Fitting a minibinder to a GNAT acetyltransferase

An isoleucine near the end of a target helix offered a branched, greasy side chain, and several residues of the starting binder gathered around it. It belonged to an acetyltransferase (GNAT) domain-containing protein from Hyphomicrobiales, possibly represented here by a single domain. Every structure and binding effect below was computed from a model of the interface, not measured.

Target sequence: MTTPKIEPPCPIAAAHDRTPFGCGNPVLDDWLKQRALSSEGRSARTYVLCSGETVIGYYCLATGAEKRVGMPKKIRQGNPDPVPLIIIGRLAVDSRFHGQGLGAALLKDALTRAAAASEIVGARAVLVHAIDDKAVAFYAKAQFVEFPGGSRTMFLPIETLLAAISKE

Starting minibinder, 69 residues: MSDRRSRRELYRELKRAFTLWARAGGFMSDESIEWQVRRVLSEPPERRARIRRLLREEHRRLGGDYDRQ

Folding the sequences together gives this model.
Amino acid sequence: MTTPKIEPPCPIAAAHDRTPFGCGNPVLDDWLKQRALSSEGRSARTYVLCSGETVIGYYCLATGAEKRVGMPKKIRQGNPDPVPLIIIGRLAVDSRFHGQGLGAALLKDALTRAAAASEIVGARAVLVHAIDDKAVAFYAKAQFVEFPGGSRTMFLPIETLLAAISKE
Amino acid sequence: MSDRRSRRELYRELKRAFTLWARAGGFMSDESIEWQVRRVLSEPPERRARIRRLLREEHRRLGGDYDRQ
């Protein structure tokens, strides 16, 4: 009753209150508070999960490309050079809201948006950089596969994403 | 009058379509628009035509300049 409703993720706007956000990583906290709005449309798009007007989670999406030689063999074969990608640049949930499945909900929203755009942008995979081993485990549950060499760079082939959505 | 589609006309059409999609909320940066346009211009004609249709449909679905939703 007194707790504001959590709205589906939406594009970041000036009206969103980012001041109280804290996910446990000061780099991600500071970026949301200081850079996200000014960066909007320049290098990435930021989507926020709000309780009322207060931001309690966010992720960033961008289009990008990587040299084919630097990609795993599974992605390189039969693809252009450079390889078109959709990149989840950041994904974070406020510490006060951990343990409620909101990280998975943010990821599902990001992947739904990526799937809808994938043919338009020619994306062959969704790419993430996991910040630690916990993040690696989180993305692995969504079928992301780590690059060889333990870099914590992970990818989800677009065909795998589209197949998962079509079974639903 | 003899209007033929040229590569320049196709470039401008694609750039406009990607720009409108980005303004409507598509996750496209200004830097990425140029790269995407050039990528689509390099596609086979059938695939290029399909991408153009999907861009128009996505822009319309997002409630862009063409639609009053």

That isoleucine was the target's I120, contacted by binder F18 from helix 1 and L54, L55 and E58 from helix 3. Binder helix 2 hydrogen-bonded to the nearby target backbone, while F27, in the loop before it, lay against target residues including R45, L61, T63 and I86. Each candidate was made from the working design, the best one up to that point.

1. G25W, in the loop after binder helix 1, left predicted binding essentially unchanged. The glycine's backbone had hydrogen-bonded to target Y47, whereas tryptophan lay against target L61, T63 and A117 in a shifted pose. New packing may have offset the lost bond. The substitution was not kept.

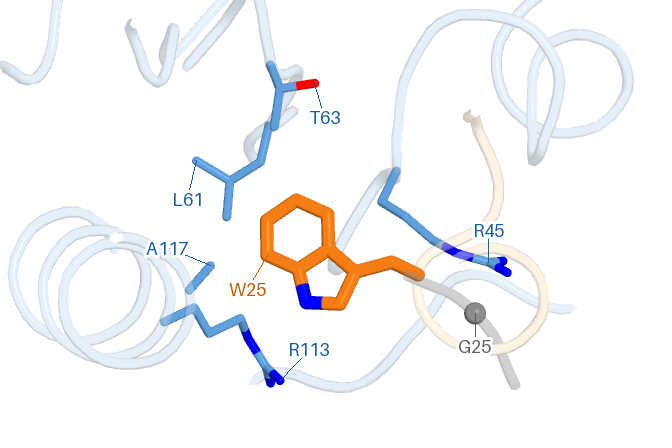
G25W near target R45, L61, T63, R113 and A117, with the old binder laid onto the new pose, the old residue gray, the new one orange and target residues blue. Dashes in these pictures mark polar contacts in a single prediction; the discussion ignores those that don't recur across predictions.

2. With L54F in binder helix 3, predicted binding was weaker. Leucine had rested against target E119 and I120, and with phenylalanine the binder could not be placed reliably. The rigid ring may have been too bulky there, and leucine stayed.

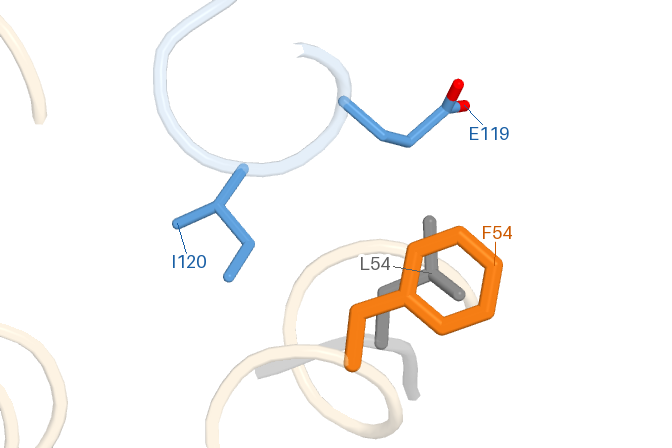
L54F beside target E119 and I120.

3. F18Y in binder helix 1 made computed binding go up. Tyrosine preserved the ring's packing on target I120 and added a hydrogen bond to that residue's backbone. Carbonyls near a helix end often lack partners, which probably suited the new hydroxyl. This became the working design.

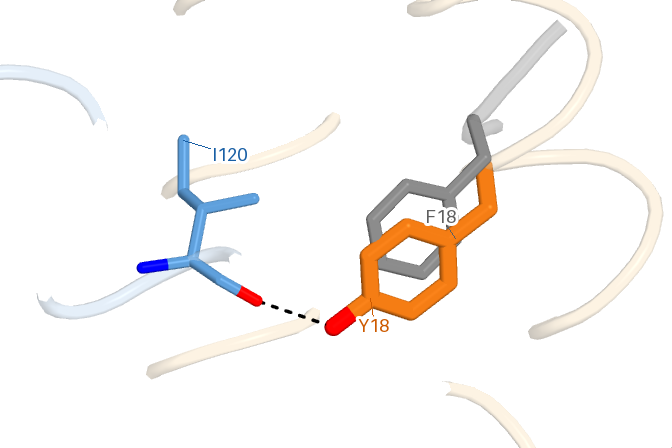
F18Y beside target I120.

4. Y18F, combined with S32T and Q36R in binder helix 2, sharply reduced predicted binding. Binder Y18 and Q36 had hydrogen-bonded to the backbone of target I120 and V121, respectively, while S32 grazed target T63. No dependable pose emerged, and the candidate was dropped. Losing the tyrosine hydroxyl plausibly contributed, though its share was not isolated.

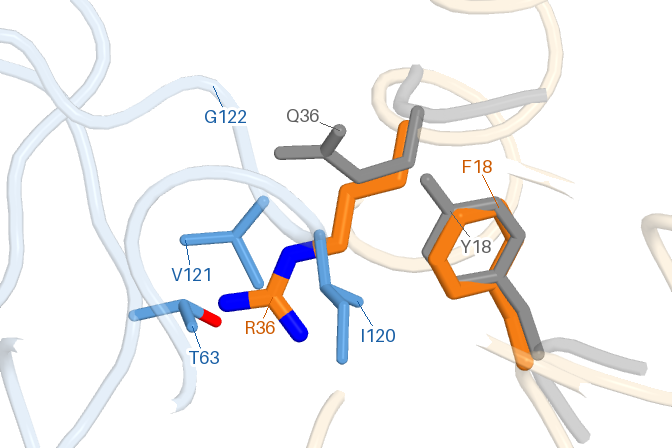
Q36R and Y18F laid onto the earlier pose, near target T63, I120, V121 and G122.

5. Predicted affinity decreased with R23Y, R50M and Y66F, which were discarded. Binder R50, in helix 3, had formed a salt bridge with target E119, something methionine cannot do. R23 in helix 1 had brushed target R45, and Y66 in the tail had contacted target P11. The missing charge was one possible cause, but the new arrangement was uncertain.

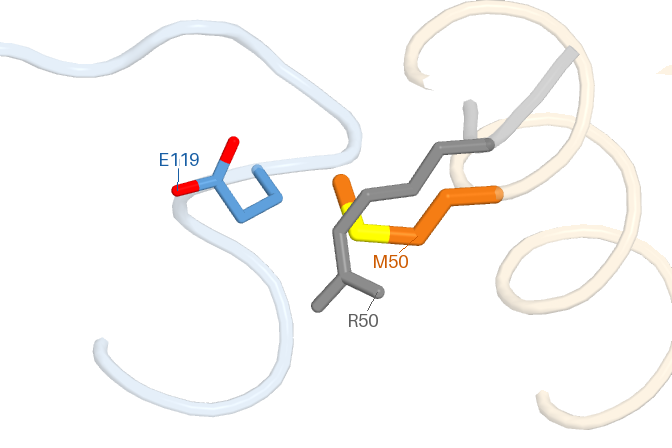
R50M beside target E119.

6. I51L in binder helix 3 was predicted to be damaging. Isoleucine had only skimmed target E119 and I120, while leucine packed against E119. These contacts did not explain the decline, and isoleucine remained.

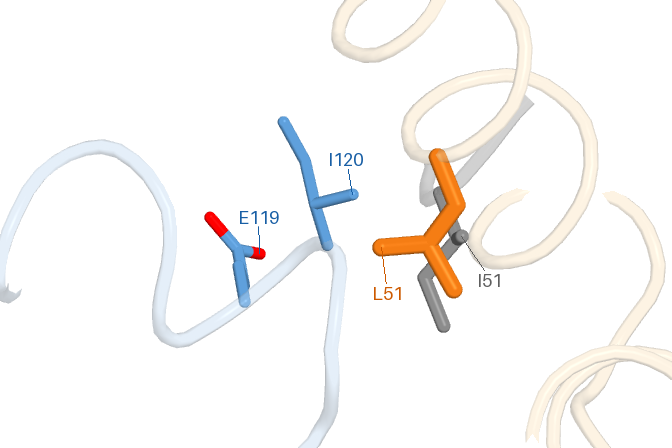
I51L near target E119 and I120.

7. Computed binding went down with Q36E in binder helix 2. Glutamate still touched target V121 but lost glutamine's hydrogen bond to its backbone, probably because a carboxylate has no hydrogen to donate to a carbonyl. Binder F27, S29 and D30 gained contacts with target R113, R42 and G41, respectively, but the working design still came out ahead.

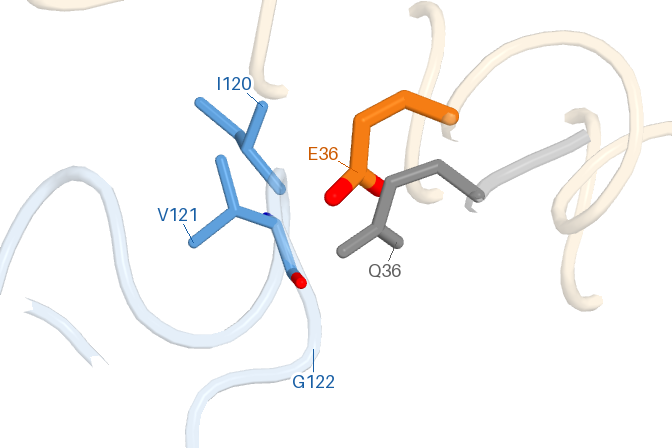
Q36E near target I120, V121 and G122.

8. W21L, G25W and Y66I together weakened predicted binding and were set aside. Binder W21 in helix 1 had covered target A117, I120 and V121, G25 had bonded through its backbone to target R45, and Y66 had met target P11. Leucine may have covered the hydrophobic patch less well, although without a trustworthy pose the cause stayed open.

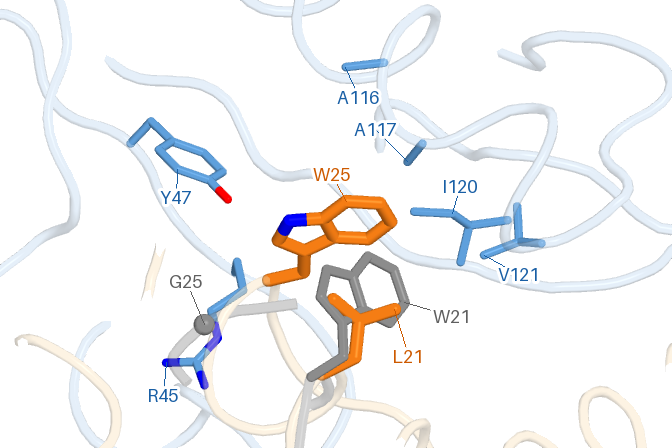
G25W and W21L laid onto the earlier pose, near target R45, Y47, A117, I120 and V121.

9. S32T, W35I and Q36R, all in binder helix 2, improved predicted binding and were carried forward. Where glutamine had bonded to the backbone of target V121, R36 bonded to that of E119 and I120 while still packing on V121. Arginine's hydrogen-bond donors and positive charge likely suited this helix end. Meanwhile, binder R39 lost its bond to target I120, I35 gave up tryptophan's contacts with target P80 and P84, and T32, like serine, only grazed target T63. S32T and Q36R had also appeared in candidate 4, so the accompanying substitutions mattered.

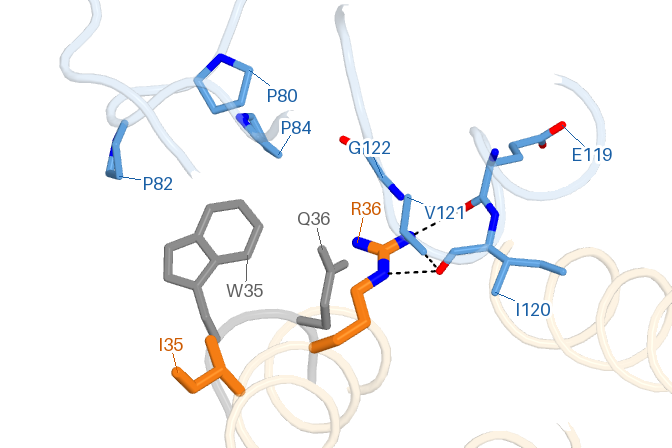
Q36R and W35I with target P80, P82, P84 and E119 through G122.

10. Predicted affinity decreased steeply with W21I, R50N and R61Y, and none was kept. They removed the binder's ring over target A117, I120 and V121 and its salt bridge to target E119. Replacing R61 in helix 3 also removed a like charge near target R113, but any relief was apparently outweighed. The binder's position was left unresolved.

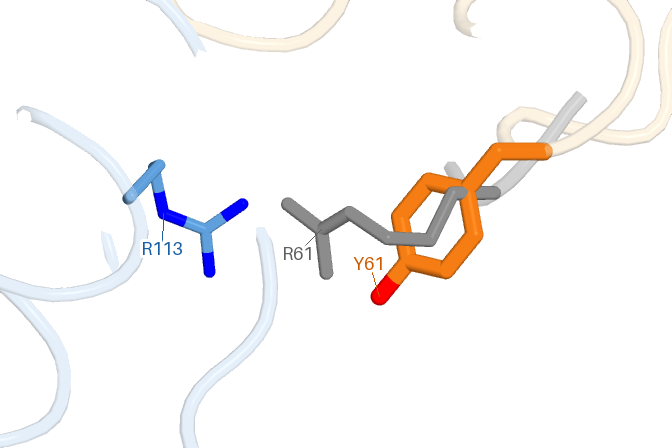
R61Y laid onto the earlier pose, near target R113.

11. Y18H, A22L and L54F were predicted to be severely damaging and were rejected. Binder Y18 had bonded to target I120, A22 in helix 1 had bonded through its backbone to target R45, and L54 had leaned on target E119 and I120. No reliable pose remained. L54F had already been unfavorable alone, and a shorter ring at 18 or extra bulk at 22 may have added to the cost.

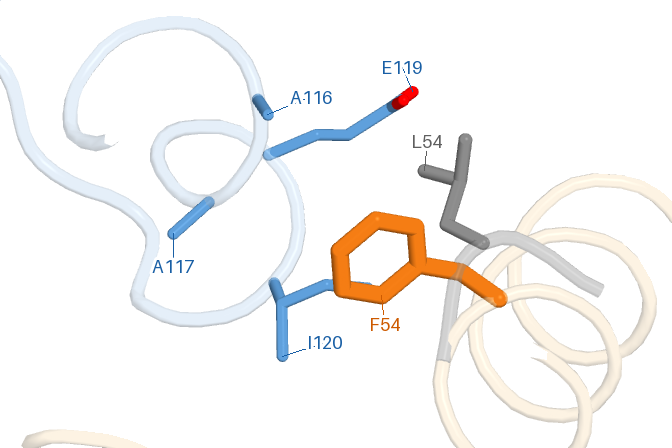
L54F near target A116, A117, E119 and I120.

12. With W21F, I51K and E58M, predicted binding was far weaker, so the working design stood. Binder W21 had spanned target A117, I120 and V121, while in helix 3, E58 had packed against target I120 and I51 had lightly touched target E119. Changing so much around one target helix may have spoiled the fit, but the modelled complex was too uncertain to show how.

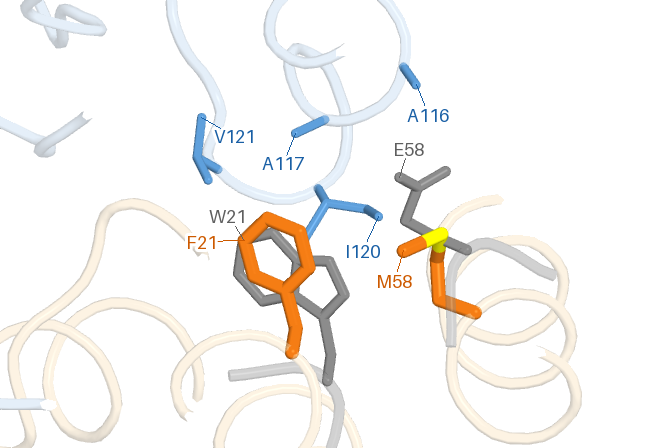
W21F and E58M laid onto the earlier pose, near target A116, A117, I120 and V121.

13. Y18F, G25D and L55Q sent computed binding a long way down and were not retained. The binder lost the hydroxyl that bonded to target I120, and a leucine touching that same residue became polar. Aspartate may also have restricted the loop where glycine's backbone had bonded to target Y47. Any of these could have contributed, and no convincing pose was found.

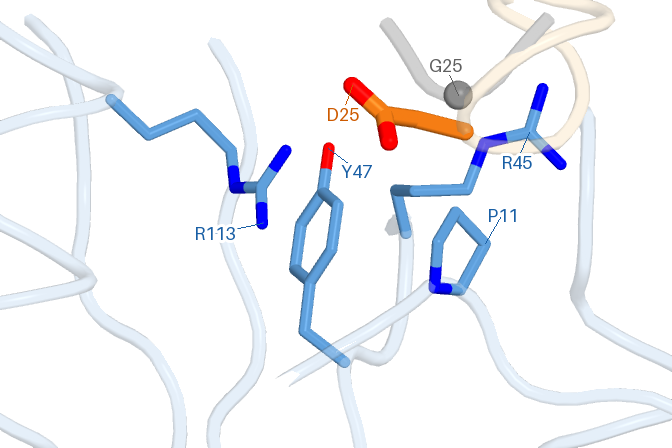
G25D laid onto the earlier pose, near target P11, R45, Y47 and R113.

14. Predicted affinity increased with L14F, W21Y and R39A, which entered the working design. Y21 kept tryptophan's packing on target I120 and V121 but not A117. Binder positions 14 in helix 1 and 39 in helix 2 had no consistent target contact before or after. In the loop, binder S29 gained packing on target S43 and hydrogen bonds with T63, while G25 lost its bond to target Y47. The benefit may have come from this resettling, with no single substitution shown to be responsible.

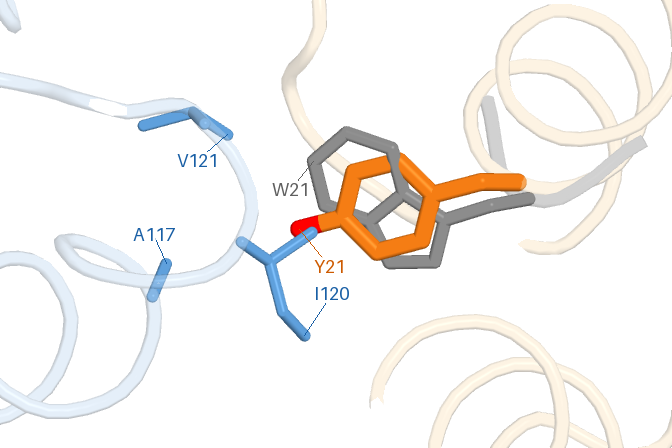
W21Y near target A117, I120 and V121, with the old binder laid onto the new pose.

15. H59N in binder helix 3 and R68A in the tail made predicted binding stronger, and both were adopted. Neither position held a persistent target contact in either form. Elsewhere, binder F27 gained packing on target R113 and L55 lost touch with target I120. The effect seemed indirect, and the contacts gave no clear reason for it.

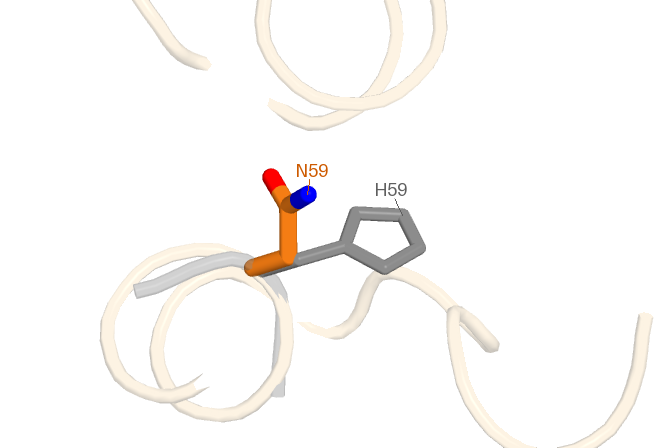
H59N, with no target residue close enough to be drawn.

16. L20F, I51L and Q69R were predicted to be tolerated, with no clear gain, and were not carried forward. Binder positions 20 in helix 1 and 69 in the tail made no lasting target contact either way. L51 reached target E119, which isoleucine no longer touched consistently, but as in candidate 6, that contact came with no improvement.

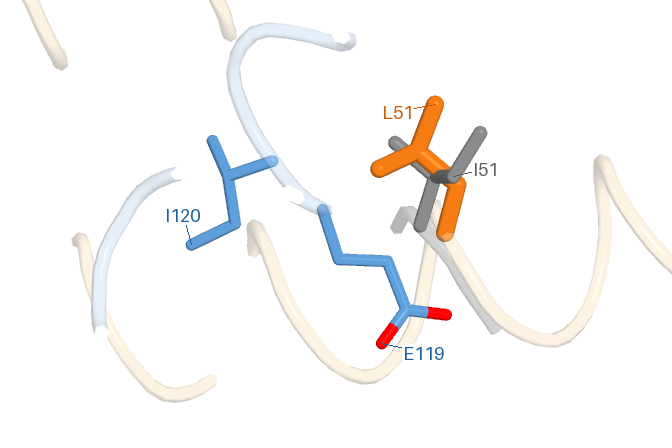
I51L beside target E119 and I120.

Candidate 15 was the best overall, with predicted binding far stronger than at the start. It carried L14F, F18Y, W21Y, S32T, W35I, Q36R, R39A, H59N and R68A.

Final sequence: MSDRRSRRELYREFKRAYTLYARAGGFMSDETIEIRVRAVLSEPPERRARIRRLLREENRRLGGDYDAQ

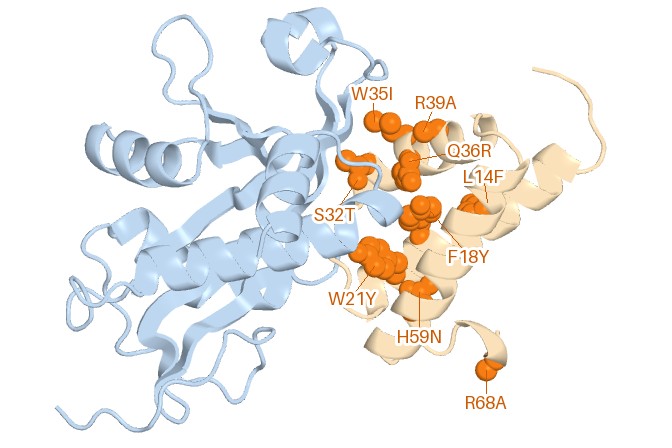
The final complex, with the target pale blue, the binder pale orange and side chains that differ from the start as orange spheres.

The predictions favored a binder that covered target I120 and V121 while offering hydrogen-bond donors to the backbone there. Tyrosine at binder position 18 did both and had the clearest individual support. The best design also had an aromatic ring at 21, a donor at 36 (arginine), leucine at 54 and a positive charge at 50 opposite target E119. On the neighboring strands, binder F27 supplied a ring against target L61, T63 and I86, the small polar S29 and T32 bonded to target T63, and D30 paired with target R42, although F27, S29 and D30 were never varied.

The predictions disfavored an acid at 36, phenylalanine at 54 and, on its own, leucine at 51. Candidates that put an aliphatic residue at 21 or removed the charge at 50 also fared poorly, though those substitutions always came with others.